# Side-chain swaps in a nanobody against Francisella tularensis dihydrofolate reductase

This site on dihydrofolate reductase from Francisella tularensis mixes flexible, positively charged side chains with aromatic rings and exposed loop backbone. A binder has to cover that surface while compensating polar groups for the water they lose. Nothing was tested at the bench, so all structures and binding effects here are computed predictions.

Target sequence: DLKNLKKITENKYIVICRKTFESIGRPLPNRKNIILTRNKEYKQDKCLIINSNQDILNYAESKPHYEIFIIARAQIYKEYLKYADRVYIT

Starting nanobody: EVQLQASGGGLVQPGGSLRLSCAASGITLSDYNVSWYRQAPGKQREVVATIMVAGDTKYQDSVEGRFTISRDMAKNTVYLQMNSLKPEDTAVYFCNADGFYDSPDEYWGQGTQVTVSS

Folding the sequences together gives this model.
């Protein structure tokens, strides 16, 4: 599963919730790692931190030339359908 | 300190050409996804062209075939060659560097005005 995630998101932007990121343990190499967390004090070297679903949507809308993969649970899938190139459901 | 210096704008007649430059200091632009954006009065800023770290390029539909984004690694500079300019291309043009590998940072240059008018 992690192997497939690494393959399909190589050289892309990925958005990962904090808990999923903590499970992986480090930024995935060769791609842009964006961590979604409501904790505004959260810091992670080499990663962009975004604090809300709306901020993710705004980021994606401002960057239509980038391929962004969202690692999301099924219940939040619909919030990302409008702007997502790919949604990877865990 | 990181600086992106956008230049090369000006007044040009319809059908004319301009080349915009985005010169960087403090970062190596080939490590960033670099885009040109533009903003006309009363409109939202929109992406025009992007060159990715891997070298592939993307364009807004309205400029594809007329504009070309490129980079010169020795000069740490990204260019936008704008041909067959139309009045609709009138805007302030900004360069943007978005960190990709191991960098969360995003940088914007100051704008350069492009005016296409007779």
């Amino acid at each position: 599963d992690l192997k497939n995630l690494k393959k399909i998101t190589e050289n892309k932007y990925i958005v990962i919730c904090r808990k999923t990121f903590e499970s992986i343990g480090r930024p995935l190499p060769n791609r842009k790692n964006i961590i979604l967390t409501r904790n505004k004090e959260y810091k992670q070297d080499k990663c962009l931190i975004i604090n809300s679903n709306q901020d993710i949507l705004n980021y994606a809308e401002s960057k239509p030339h980038y391929e962004i993969f969202i690692i999301a649970r099924a219940q939040i899938y619909k919030e990302y359908l409008k702007y997502a190139d790919r949604v990877y459901i865990t | 300190e990181v600086q992106l210096q956008a230049s090369g704008g000006g007044l040009v007649q319809p059908g004319g050409s301009l080349r915009l430059s985005c010169a960087a200091s403090g970062i190596t632009l080939s490590d960033y996804n670099v885009s040109w954006y533009r903003q006309a009065p009363g409109k939202q800023r929109e992406v025009v062209a992007t060159i990715m770290v891997a070298g592939d390029t993307k364009y807004q539909d309205s400029v594809e075939g007329r504009f070309t984004i490129s980079r010169d690694m020795a000069k740490n500079t990204v260019y936008l060659q704008m041909n067959s300019l139309k009045p609709e291309d009138t805007a302030v043009y900004f360069c943007n560097a978005d960190g990709f590998y191991d960098s969360p940072d995003e940088y914007w240059g100051q704008g350069t005005q492009v005016t296409v008018s007779s």

Residues are numbered sequentially along each chain, not by an antibody scheme. Each round modifies the reference, meaning the best design so far.

## 1. N96D/D98R/Y101R

With N96D/D98R/Y101R in CDR3, computed binding goes down sharply. In the reference, binder Asp98 forms a salt bridge with target Lys32 and hydrogen bonds to Tyr13 and Tyr59. Binder Tyr101 hydrogen bonds to target Asn11, and binder Asn96 grazes target Lys63. The variant cannot be placed reliably. Arginines near the target's lysines may be repelled, but no swap is isolated.

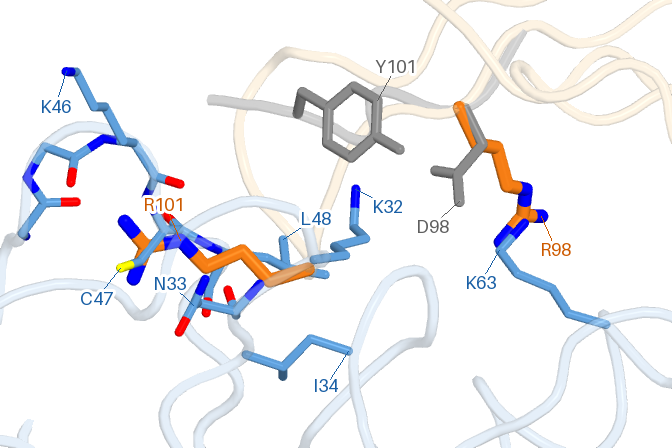
Y101R and D98R, overlaid on the reference pose near target Lys32, Lys46 and Lys63, with old side chains gray, new ones orange and target residues blue. Throughout, dashed lines are the polar contacts of just the one model drawn; the discussion ignores those that don't recur across predictions.

## 2. D98L

The CDR3 variant D98L is expected to be a weaker binder. Its pose is uncertain, but leucine can reproduce neither the salt bridge to target Lys32 nor the hydrogen bonds to the target's tyrosines. This suggests that the carboxylate matters.

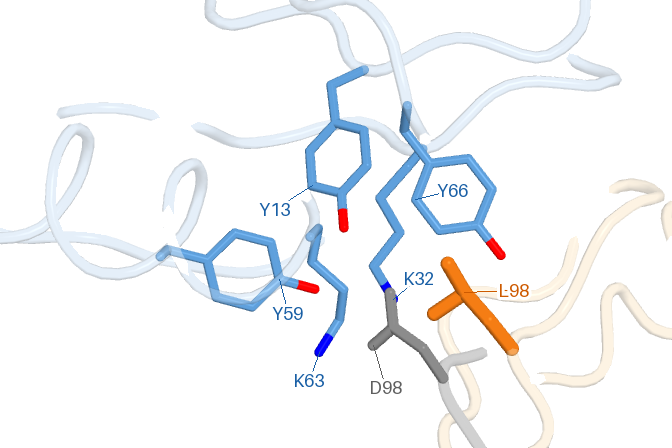
D98L among target Tyr13, Lys32, Tyr59, Lys63 and Tyr66.

## 3. N33S/T50V/Y101Q

N33S/T50V/Y101Q, with a swap in each CDR, is expected to be a much weaker binder. Binder Asn33, Thr50 and Tyr101 originally hydrogen bond to target Tyr13, His65 and Asn11, respectively. Serine shortens the reach, valine removes a hydroxyl and glutamine removes a ring. No dependable complex emerges, and any of these could be responsible.

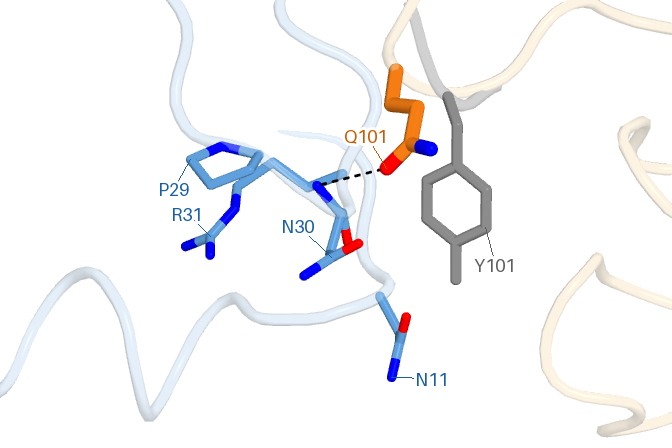
Y101Q beside target Asn11, Pro29, Asn30 and Arg31.

## 4. K58H

After K58H in CDR2, computed binding goes down. Binder Lys58 lies against target His65 and hydrogen bonds to its backbone. The shorter, mostly neutral histidine may not reach as far, although the variant's placement is too uncertain to tell.

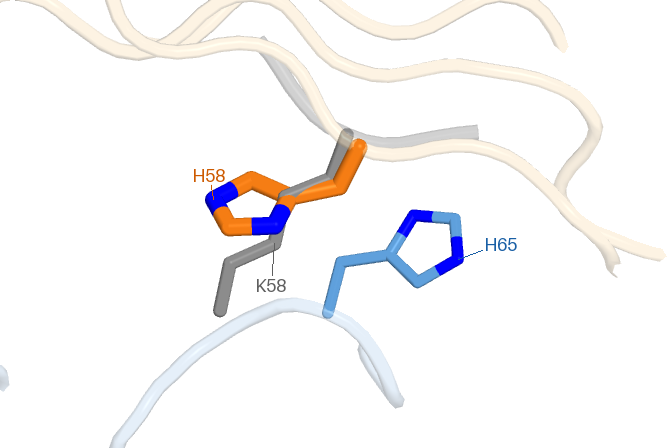
K58H next to target His65.

## 5. F100L

With F100L in CDR3, computed binding goes up. Binder Phe100 rests against target Asn11, Lys12, Tyr13, Arg31 and Lys32. Leucine keeps these neighbors except Lys12 and adds a hydrogen bond between its backbone and that of target Lys32. A smaller hydrophobic group plausibly lets the main chains approach. This variant becomes the reference.

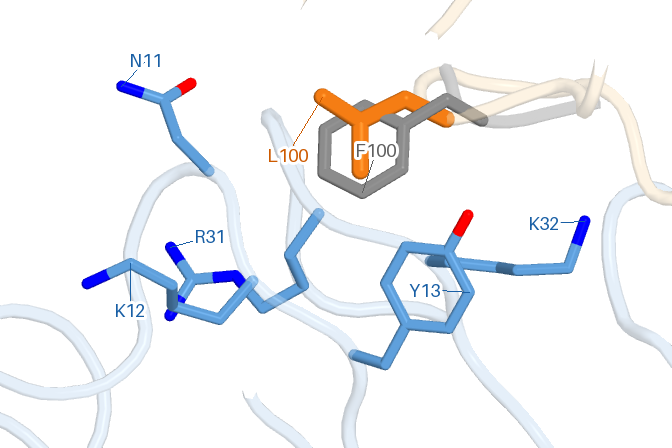
F100L with target Asn11, Lys12, Tyr13, Arg31 and Lys32.

## 6. D98E

D98E, in CDR3, is expected to be a stronger binder. In the current reference, binder Asp98 hydrogen bonds to target Tyr13 and pairs with Lys32. Glutamate bonds to both Tyr13 and Tyr59 of the target and shifts the salt bridge to Lys63, while still touching Lys32. Nearby, binder Ser103 gains backbone hydrogen bonds to target Lys32 and Lys46, and binder Tyr101 meets target Arg31. Keeping the charge at greater length may help this version of the loop settle. The swap is carried forward.

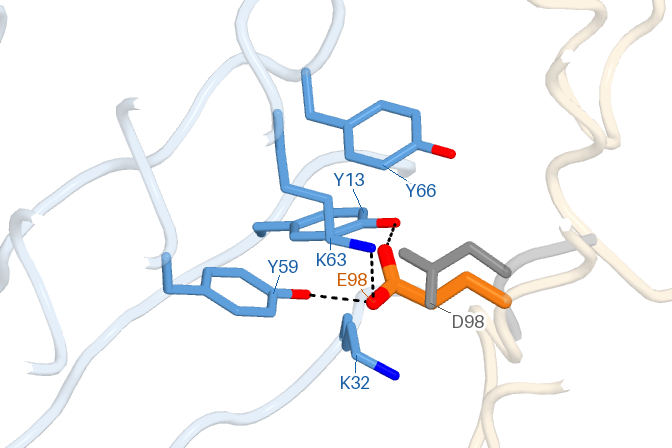
D98E amid target Tyr13, Lys32, Tyr59 and Lys63.

## 7. P104L

Following P104L in CDR3, computed binding goes down steeply. Binder Pro104 sits against target Lys46 and Leu48, whereas the leucine variant has no trustworthy docked arrangement. Proline restricts backbone rotation, so its removal may loosen the loop.

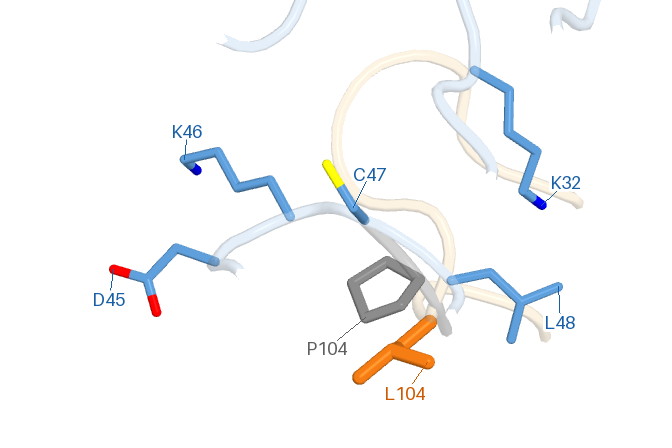
P104L near target Lys32, Lys46, Cys47 and Leu48.

## 8. T50W/E98D/D102T

T50W/E98D/D102T, spanning CDR2 and CDR3, is expected to be a stronger binder. Binder Trp50 gives up threonine's hydrogen bond to target His65 but offers a broad ring to both His65 and Tyr66. Binder Asp98 returns to a salt bridge with target Lys32, keeping the bond to Tyr13 but not Tyr59. Binder Thr102 only brushes target Lys46, which aspartate contacted more fully.

Elsewhere, binder Ser35 gains a hydrogen bond to target His65, and binder Leu100 and Tyr101 reach target Asn30 and Pro27, respectively. Binder Tyr37 and Lys58 lose their bonds to the target backbone. Aromatic packing could explain the gain, but the swaps' contributions cannot be separated. All three enter the reference.

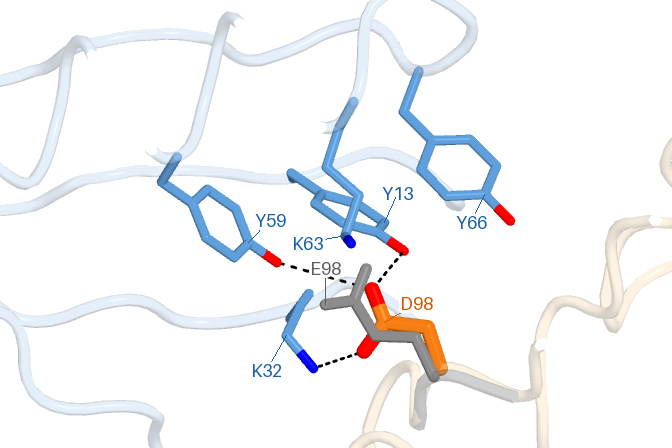
E98D with target Tyr13, Lys32, Tyr59 and Lys63.

## 9. P104S

The CDR3 variant P104S is expected to be a far weaker binder. Binder Pro104 contacts target Lys46, Cys47 and Leu48, and its backbone hydrogen bonds to Lys32. Serine keeps that bond and adds one to the backbone of target Cys47, but both it and binder Tyr101 lose touch with target Lys46. The added bond apparently cannot replace proline's shape and rigidity.

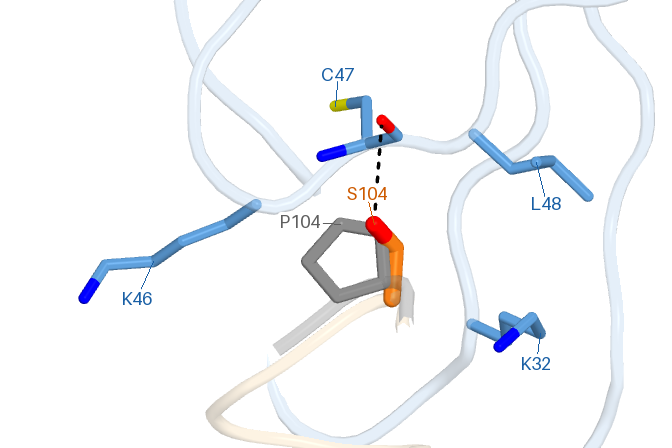
P104S beside target Lys32, Lys46, Cys47 and Leu48.

## 10. M52Q

With M52Q in CDR2, computed binding is essentially unchanged. Binder Met52 leans on target Tyr66, while glutamine only skims Tyr66 and Asn11. The methionine contact therefore seems to contribute little. The reference retains Met52.

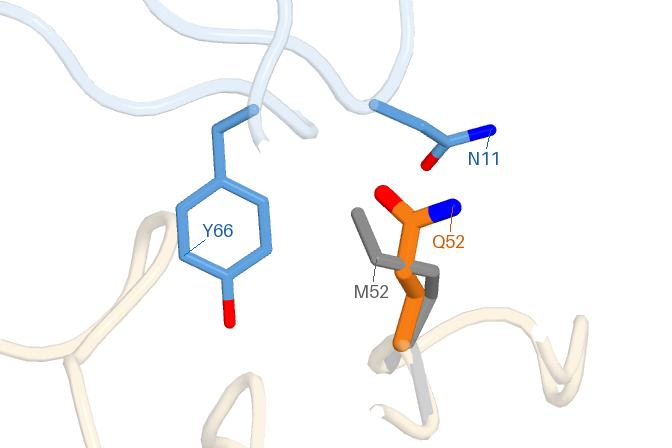
M52Q near target Asn11 and Tyr66.

## 11. W50T/M52F/A54G

For W50T/M52F/A54G, all in CDR2, computed binding goes down markedly. Binder Thr50 regains its hydrogen bond to target His65 but leaves Tyr66, while binder Phe52 touches both rings. Binder Gly54 loses alanine's faint contact with target Asn11. Hydrogen bonds also vanish from binder Asn33 to target Tyr13 and from binder Ser35 to target His65 and Tyr66. These losses may outweigh the gains, which include a salt bridge from binder Asp98 to target Lys63, though no single swap can be blamed.

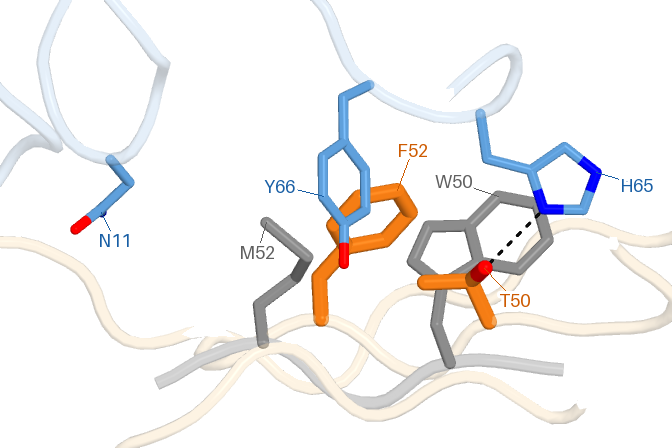
W50T and M52F with target Asn11, His65 and Tyr66.

## 12. S35Y

S35Y, in CDR1, is expected to be a much weaker binder. The small hydroxyl side chain of binder Ser35 hydrogen bonds to target His65 and Tyr66. Tyrosine carries its hydroxyl much farther out and probably crowds this spot, but there is no reliable structure to confirm a clash.

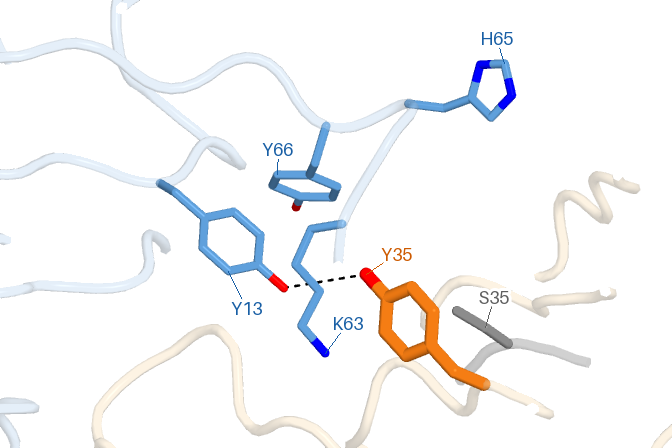
S35Y among target Tyr13, Lys63, His65 and Tyr66.

## 13. S35R/Y101P/P104N

With S35R/Y101P/P104N in CDR1 and CDR3, computed binding goes down sharply. The swaps replace binder Ser35 beside target His65, remove the ring lying along target Pro27 to Asn30, and take away the proline facing target Leu48. The new contacts cannot be determined. Crowding and an altered CDR3 backbone are both plausible causes.

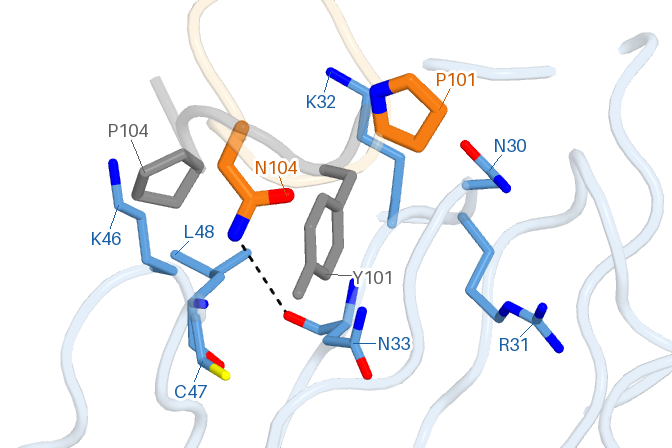
Y101P and P104N near target Asn30, Lys32, Lys46 and Leu48.

## 14. Y101I

The CDR3 variant Y101I is expected to be a far weaker binder. Binder Tyr101 spans target Pro27, Leu28, Pro29, Asn30 and Lys46, whereas isoleucine retains only a glancing contact with Asn30. The backbone bond between binder Leu100 and target Lys32 also disappears. Hydrophobicity alone seems insufficient without tyrosine's reach and flat face.

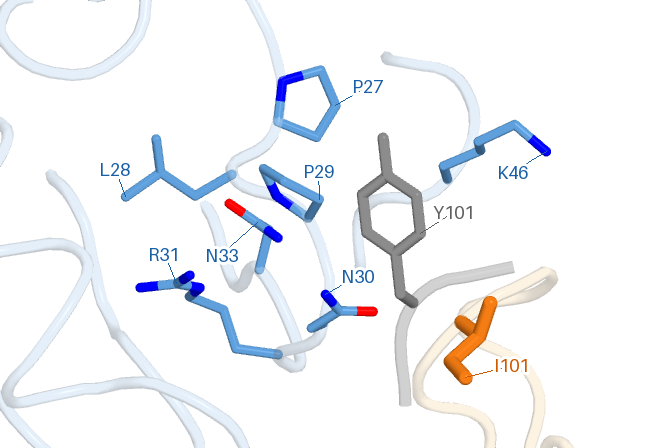
Y101I beside target Pro27, Leu28, Pro29, Asn30 and Lys46.

## 15. P104I

After P104I in CDR3, computed binding goes down. Isoleucine preserves the backbone bond to target Lys32 and contact with Lys46 and Leu48, but misses Cys47. Binder Tyr101 also withdraws from target Pro27 and Leu28. New links from binder Asp98 to target Lys63 and binder Thr102 to target Lys46 do not compensate, again suggesting that proline organizes the loop.

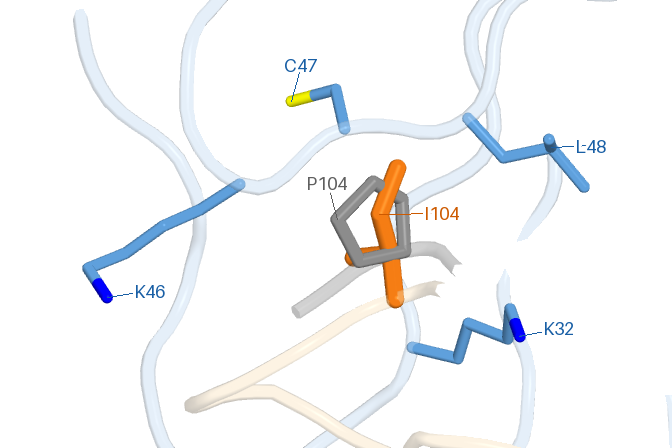
P104I with target Lys32, Lys46, Cys47 and Leu48.

## 16. W50T/K58H/T102Y

W50T/K58H/T102Y, in CDR2 and CDR3, is expected to be a much weaker binder. In the reference, binder Trp50 covers target His65 and Tyr66, while binder Lys58 has no persistent partner and Thr102 scarcely reaches target Lys46. Losing the indole ring is a plausible cause, but the variant's pose is unresolved and the other swaps may contribute.

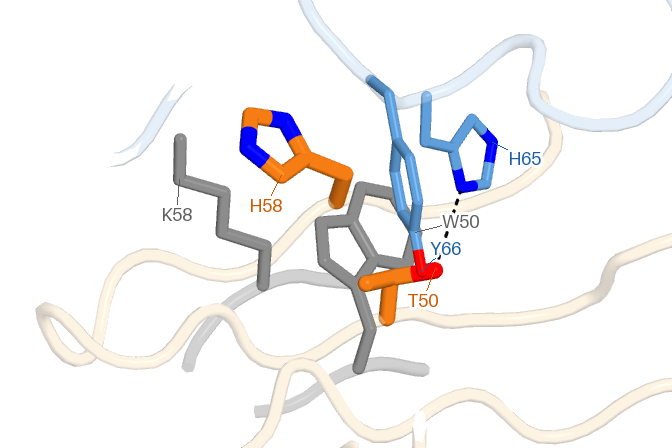
W50T and K58H next to target His65 and Tyr66.

## 17. A54S

With A54S in CDR2, computed binding goes down steeply. Both alanine and serine make only marginal contact with target Asn11. Binder Leu100 loses target Asn30, while binder Asp98 gains a salt bridge to target Lys63. These small shifts do not explain so large a drop.

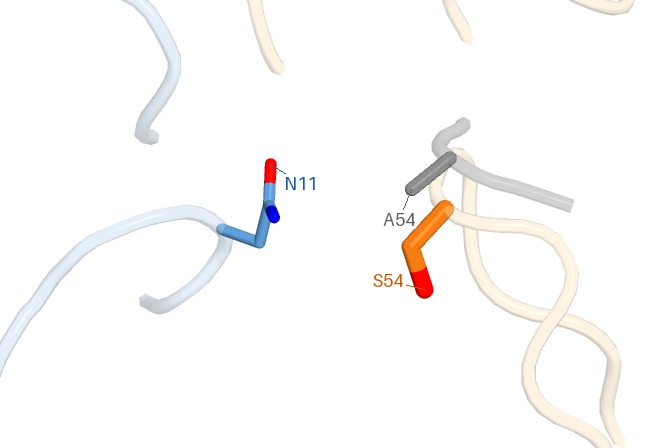
A54S beside target Asn11.

## The final design

The best design is the reference from round 8, which differs from the start by T50W/F100L/D102T. It is expected to be a much stronger binder than the starting nanobody, and its interface is predicted with confidence.

Final sequence: EVQLQASGGGLVQPGGSLRLSCAASGITLSDYNVSWYRQAPGKQREVVAWIMVAGDTKYQDSVEGRFTISRDMAKNTVYLQMNSLKPEDTAVYFCNADGLYTSPDEYWGQGTQVTVSS

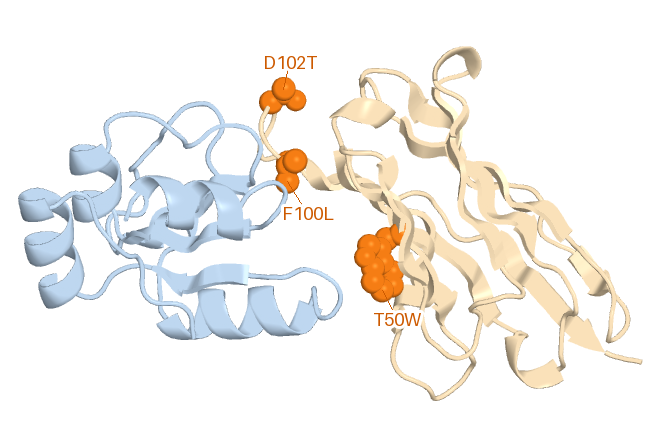
The final complex, with the target pale blue, the binder pale orange and the side chains that differ from the start as orange spheres.

## What this target wants

The predictions favor a CDR3 fitted around target Lys32. Binder position 98 suits an acid that can link a target lysine with target Tyr13, and both aspartate and glutamate serve. Leucine is preferred to phenylalanine at binder position 100, where the backbone pairs with target Lys32. Binder Tyr101 supplies a broad ring for target Pro27 to Asn30, and binder Pro104, against target Lys46 to Leu48, outperforms every replacement tried. Binder Gly99 and Glu106 engage target Lys32 and Lys63, respectively, but their importance is untested.

Around target His65 and Tyr66, the favored arrangement combines binder Trp50 with the small hydrogen-bonding residues Asn33 and Ser35, although the evidence for Trp50 and Asn33 comes only from combined swaps. Binder position 52 tolerates methionine or glutamine.

On the binder, the predictions argue against removing the acid at 98, the ring at 101 or the proline at 104, and against bulk at 35. They also favor keeping Ala54 and, at least in the starting context, Lys58. An added hydrogen bond or salt bridge does not reliably raise computed binding when existing packing is lost.